Researcher: The target is a bacterial aspartate kinase, possibly just one domain of it, and the design is a 91-residue minibinder.

Target sequence: MNKIFEDIELRTDLVKVTMKSVPDKPGTASLIFSSLGEAGFNVETIAQTSTTREHCDIAFTVKADEIEKVLAHLKEKLTAIKAADILVDRNVAMISIFGKELAHTPGIAGKVFSILAKRGINIEMISASLTVLSCLVPKDRAEDAVRAIKTEIESI

Starting design: GKTFEAYQLFAEPMEKDKDGKPFRYMFGLFIDEDGQLHEAHFRVQDGEAELESARPIDIDDAYDIQKENNDKVVSLAQNAPLVEKMKKLLS

A model of the two together, with the target as the first chain:
């Protein structure tokens, strides 16, 4: 029987950037991410949360060693984006779970979420593609999160 | 031709051509309308892409590619216009 999870990796070379209260209209996200991409800044994970007004928060992850250049770029090239604030969270880590059967195993993301919730570990962002499921968690909880997943996967 | 959907995109570091202008190599995992996975490689400059190579792959190949290149992942959303051009090049 094939394993559902074949490997788990932890990455701590990322930071989370949140642009607070940007205009919630067509093109805002495209402007931000196209500009960052043209400058060569890799954005790995994106989340957008609408607020109760004509504004939203846009969060994304970038390499930690690029953060100062990213912030300078946002301030210099994207002045038309009237964010109320730009927050940087360095207390993040990405857990990537690899498995060839992930795409064909219903409920696996829910199992991972349940494992982490049981230990009070917040998942701040998530992405999934084919053979990988990635979760952004607080860095100071990341090793506990990896141990919990490894322990519970072996029970499956 | 066939229609394609993108599943994951990867980027190499920016380089400079002989005239000092920036470019980069990118590659990705795509699926065609028949369910066949493909790996494709592109040279990207000034928001335009040129197809370098493409090959059909299986899930074992996709696993190896995703595992080996997890640190090169870039957002599909960040690159949406470029991804649409890539799909057309594969068609």
């Amino acid at each position: 029987m094939n394993k559902i999870f074949e490997d788990i990796e932890l990455r701590t070379d990322l930071v989370k950037v949140t642009m607070k209260s940007v205009p919630d209209k067509p093109g805002t996200a495209s402007l931000i991410f196209s500009s960052l991409g043209e400058a060569g800044f890799n954005v790995e994970t994106i989340a957008q949360t609408s607020t109760t007004r004509e504004h939203c928060d846009i969060a994304f992850t970038v390499k930690a060693d690029e953060i100062e250049k990213v912030l300078a770029h946002l301030k210099e090239k994207l002045t038309a984006i009237k964010a109320a604030d730009i927050l940087v969270d360095r207390n993040v880590a990405m857990i990537s779970i690899f498995g060839k059967e992930l795409a064909h195993t219903p409920g696996i993301a829910g199992k991972v979420f349940s494992i982490l919730a049981k230990r009070g570990i917040n998942i701040e962002m998530i992405s999934a593609s084919l053979t990988v499921l990635s979760c952004l968690v607080p860095k100071d909880r990341a090793e506990d999160a990896v141990r919990a997943i490894k322990t519970e996967i072996e029970s499956i | 031709g066939k229609t394609f959907e993108a599943y994951q995109l990867f980027a190499e570091p920016m380089e400079k051509d002989k005239d000092g202008k920036p470019f980069r190599y990118m590659f990705g995992l795509f699926i065609d309308e028949d369910g066949q996975l493909h790996e494709a490689h592109f040279r990207v400059q000034d928001g335009e892409a040129e197809l370098e190579s493409a090959r059909p792959i299986d899930i074992d190949d996709a696993y190896d590619i995703q595992k080996e290149n997890n640190d090169k992942v870039v957002s599909l959303a960040q690159n949406a216009p470029l991804v649409e051009k890539m799909k057309k090049l594969l068609s």

How does it sit?

Modeller: The structures and binding outcomes here are all computed, not measured. The binder's first helix lies against the target's Phe98, Lys100 and Thr131. The following loop reaches target Val43, while binder strands pack on target Leu130.

Researcher: What does D60F do? Asp60, in that helix, packs against target Lys100 and forms a salt bridge with it.

Modeller: The mutant is predicted to bind much more weakly. No reliable pose emerges, but losing the charge that pairs with the lysine is a likely cause.

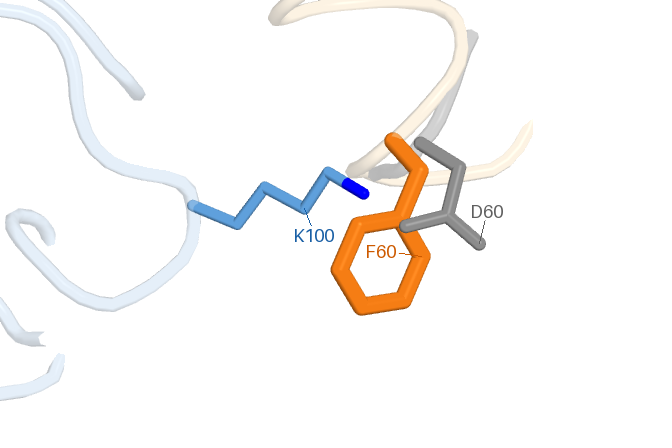
D60F overlaid on the earlier pose by target Lys100, with the old side chain gray, the new one orange and target residues blue. Each close-up shows one of several predicted models, with close polar atoms joined by dashes; the text follows the consensus of the predictions, so the two can differ.

Researcher: And V73F with S75N? In the binder's loop, Val73 grazes target Asn42 and Glu44, while Ser75 packs on target Val43 and hydrogen-bonds to it, backbone to backbone.

Modeller: Predicted affinity decreases. Phe73 reaches target Val132, and Asn75 keeps the backbone bond and packs on target Ile46. However, binder Gln66 and Gln78 lose hydrogen bonds to the target's backbone. Added bulk may displace the loop, though neither change can be blamed individually.

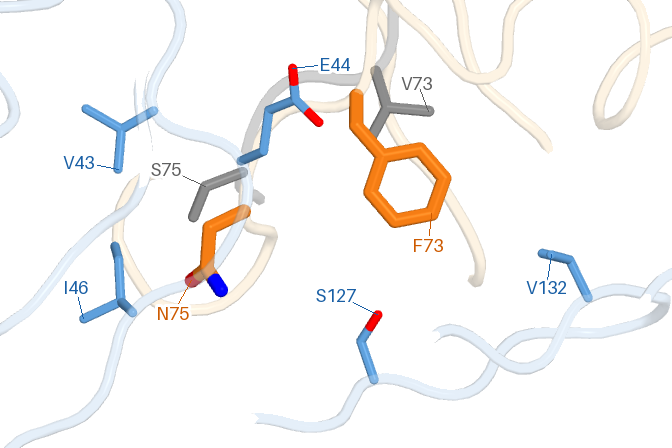
V73F and S75N with target Val43, Glu44, Ile46 and Val132.

Researcher: What about I59V? The helix's Ile59 rests on target Thr131.

Modeller: It is predicted to be harmless, with no clear gain, so the starting design remains the running best. Valine only brushes target Lys100 and Thr131, but its branched, hydrophobic shape may be enough.

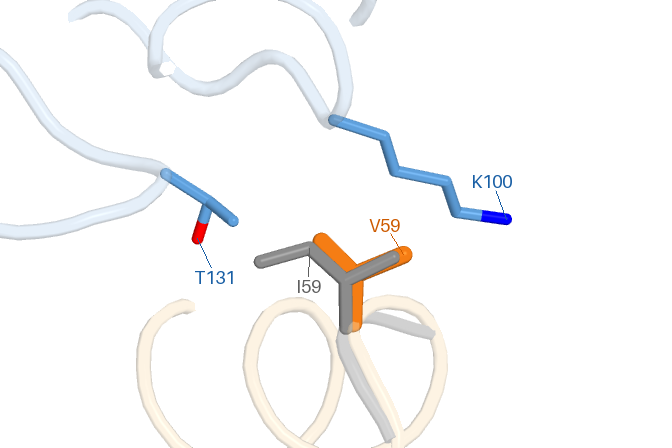
I59V beside target Lys100 and Thr131.

Researcher: How does K67Y fare? Lys67, further along the helix, packs on target Asp7 and Phe98 and forms salt bridges with Asp7 and Glu9.

Modeller: Predicted affinity falls sharply, and the binder has no dependable placement. Tyrosine probably suits this acidic patch poorly because it brings no positive charge.

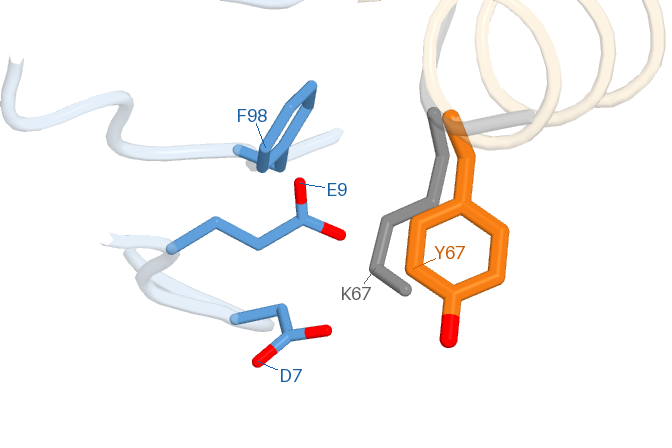
K67Y overlaid on the earlier pose near target Asp7, Glu9 and Phe98.

Researcher: And N70Q? The loop's Asn70 packs on target Phe98 and hydrogen-bonds to target Ser96 and, through its backbone, Arg11.

Modeller: Predicted binding is essentially unchanged, and the change is not kept. Gln70 loses the Ser96 bond but retains the others, suggesting that this bond is dispensable.

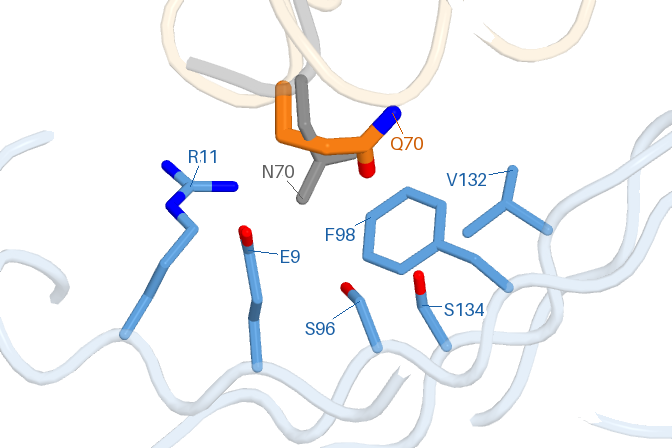
N70Q with target Glu9, Arg11, Ser96 and Phe98.

Researcher: What if the same asparagine, with those contacts, becomes proline in N70P?

Modeller: That mutant is predicted to bind more weakly. The Arg11 bond survives, but the Ser96 and Phe98 contacts go, and binder Asp71, Ser75 and Gln78 lose hydrogen bonds too. Proline's rigid ring may distort the loop.

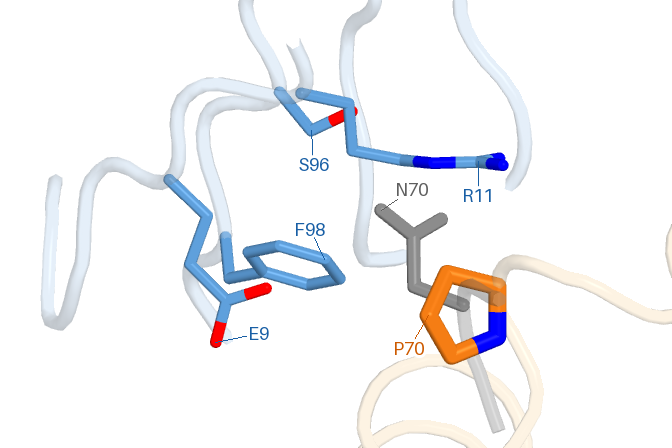
N70P with target Glu9, Arg11, Ser96 and Phe98.

Researcher: What happens with R24K? Arg24, on the binder's third strand, hydrogen-bonds to target Asn42.

Modeller: Predicted affinity increases, making this the running best. Lys24 keeps the charge but hardly reaches Asn42, and binder Met14 leaves target Gly40. These contacts don't explain the gain.

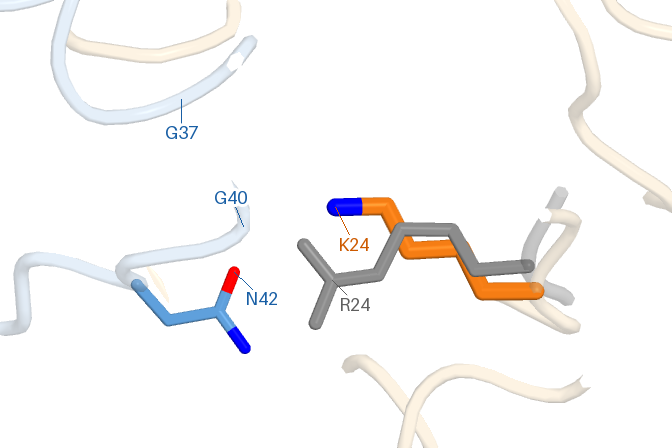
R24K near target Gly37, Gly40 and Asn42.

Researcher: On that background, what about K67E? Lys67 still packs on target Asp7 and Phe98, with a salt bridge to Asp7.

Modeller: The change is predicted to be very harmful, leaving no trustworthy pose. Glutamate would face a like charge, and together with the tyrosine result this suggests the site needs a positive residue.

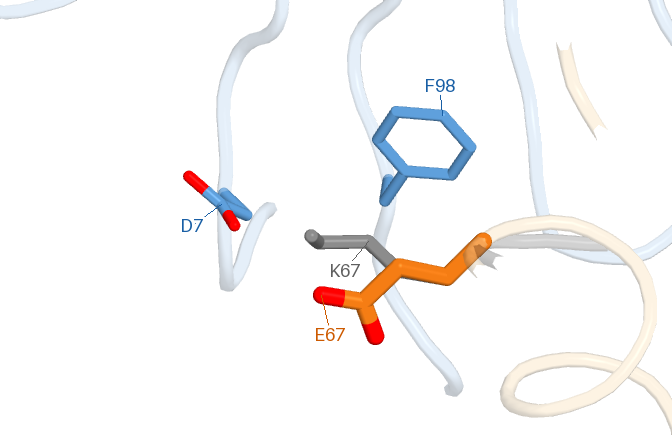
K67E overlaid on the earlier pose by target Asp7 and Phe98.

Researcher: And I59A, at the isoleucine resting on target Thr131?

Modeller: It is predicted to bind far more weakly. Alanine scarcely meets Thr131, but the tolerated valine also made little contact. Perhaps a larger side chain is needed to support the binder's own helix packing.

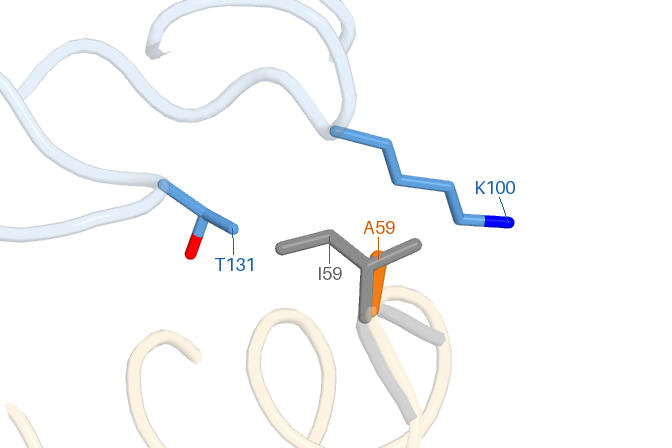
I59A beside target Lys100 and Thr131.

Researcher: What does D60Y do to the position paired with target Lys100?

Modeller: Predicted affinity drops steeply, with no convincing pose. Tyrosine's hydroxyl apparently cannot stand in for the carboxylate.

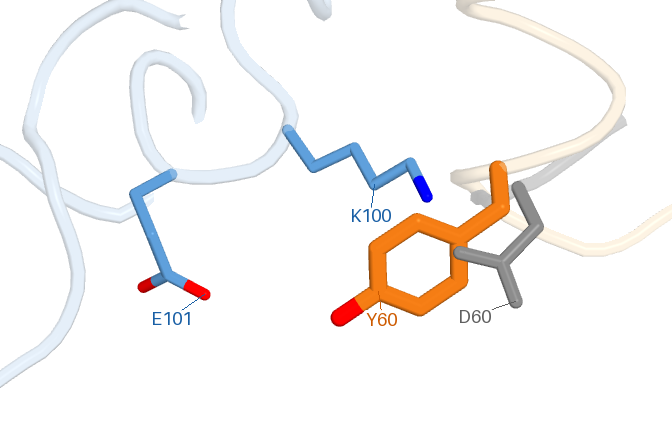
D60Y overlaid on the earlier pose near target Lys100 and Glu101.

Researcher: And D60A, putting a small residue at that salt bridge?

Modeller: This is also predicted to be very harmful, and the placement is uncertain. Since alanine is small, crowding alone is unlikely to explain the losses here.

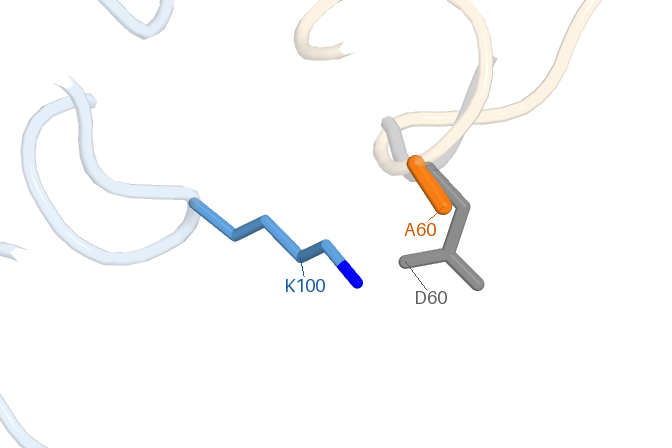
D60A overlaid on the earlier pose by target Lys100.

Researcher: How about D60I, a branched side chain in place of the aspartate facing target Lys100?

Modeller: Much weaker binding is predicted, again without a settled pose. Isoleucine could cover the lysine's hydrocarbon stem, but offers its charged tip nothing.

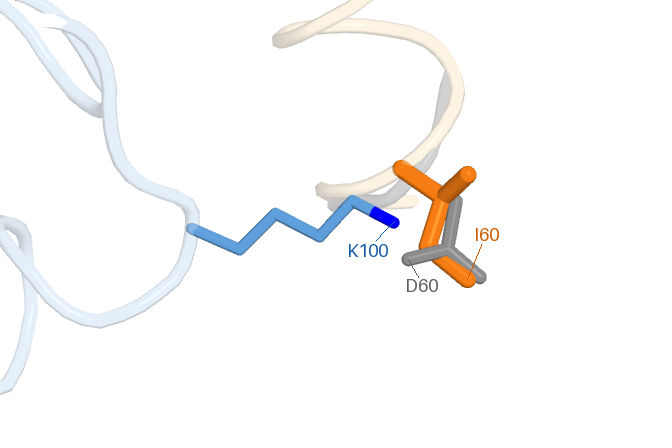
D60I overlaid on the earlier pose by target Lys100.

Researcher: What about Y25R with I31V? Tyr25 and Ile31 lie on the binder's third strand, and neither touches the target consistently.

Modeller: The pair is predicted to be helpful and joins R24K in the running best. Neither new residue makes steady target contact, so any benefit is presumably indirect, and it can't be assigned to either change.

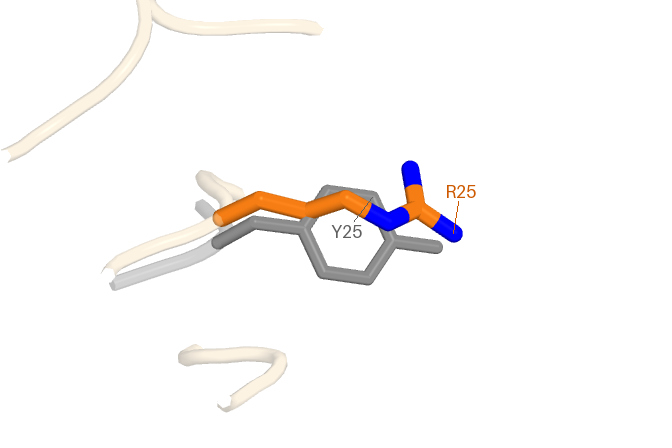
Y25R, with no target residue close enough to draw.

Researcher: And Y7K? Tyr7, on the binder's first strand, packs on target Leu130, and its backbone hydrogen-bonds to target Ser129.

Modeller: This mutant is predicted to bind more tightly and becomes the running best. Lys7 preserves both contacts, and binder Gln66 now packs on Leu130 too. Lysine's flexible stem may let that target loop settle more snugly.

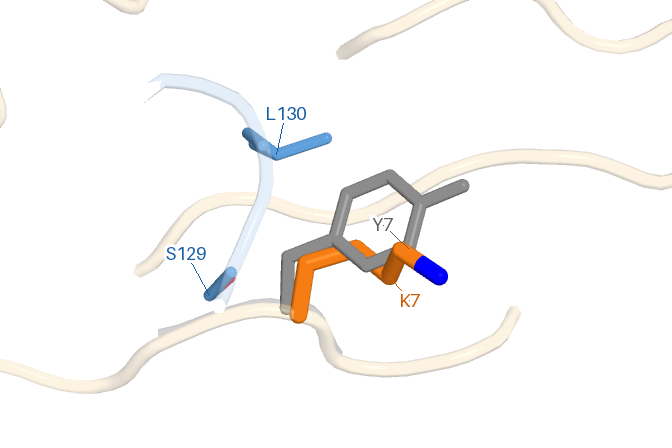
Y7K with target Ser129 and Leu130.

Researcher: What does D60Q do? Asp60 still packs on target Lys100 and pairs with its charge.

Modeller: Predicted affinity decreases, though less severely than with the other replacements here. Gln60 packs on Lys100 and hydrogen-bonds to it, while binder Asn70 and Asp71 lose hydrogen bonds. A neutral polar partner seems to replace the salt bridge only in part.

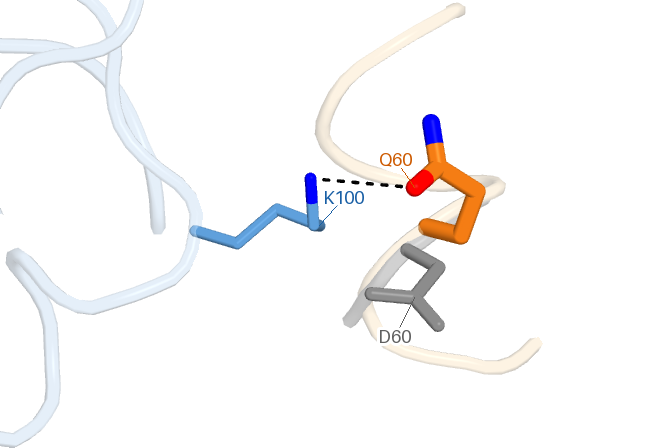
D60Q beside target Lys100.

Researcher: And Q66E with N70S? The helix's Gln66 packs on target Leu130 and hydrogen-bonds to Thr131 and the backbones of Ser129 and Thr131. Asn70 bonds to target Glu9, Arg11 and Ser96 and packs on Phe98.

Modeller: Together they are predicted to be very harmful. Glu66 still bonds to Ser129 and Thr131, but loses the Ser129 backbone bond and trades Leu130 for Val132. Ser70 gives up Ser96 and Phe98, and binder Lys7 and Lys24 lose hydrogen bonds. Glutamate's inability to donate a hydrogen bond may matter, as may serine's short reach, but the effects can't be separated.

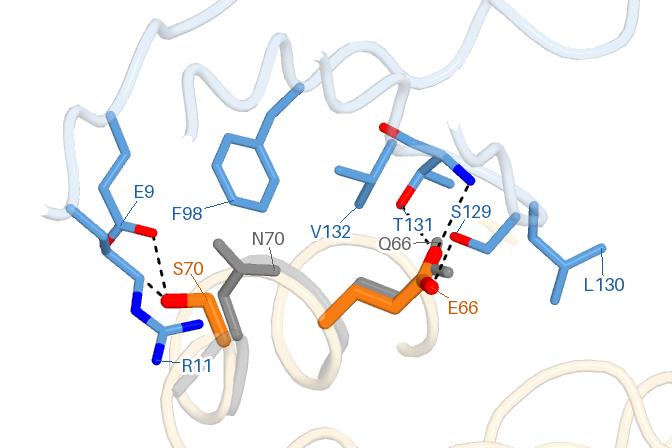
Q66E and N70S with target Glu9, Arg11, Phe98, Ser129, Leu130 and Thr131.

Researcher: Which design comes out best overall?

Modeller: The one carrying Y7K, R24K, Y25R and I31V. It is predicted to bind far more tightly than the start, with a confidently modelled interface in which Lys24 does hydrogen-bond to target Asn42.

Final design: GKTFEAKQLFAEPMEKDKDGKPFKRMFGLFVDEDGQLHEAHFRVQDGEAELESARPIDIDDAYDIQKENNDKVVSLAQNAPLVEKMKKLLS

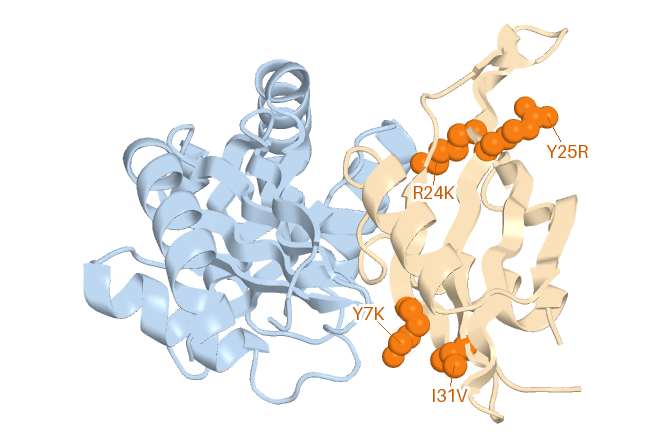
The final complex, with the target pale blue, the binder pale orange and side chains that differ from the start as orange spheres.

Researcher: So what does this target want from a binder?

Modeller: The predictions favor complementary charges on the binder's helix: Asp60 against target Lys100, and Lys67 against target Asp7. They also favor a branched hydrophobic residue at binder position 59, and asparagine or glutamine at 70, against target Phe98. Lysine is preferred to the original residues at 7 and 24, alongside the Arg25 and Val31 pair.

The modelled interface also rests on binder Leu29 and Leu37 covering target Leu130, Tyr63 packing across target Phe98 and Lys100, and hydrogen bonds from Gln66, Ser75 and Gln78 to the target's backbone, though none of these was changed alone. The predictions argue against removing either helix charge, alanine at 59, proline at 70, and the combinations V73F with S75N and Q66E with N70S.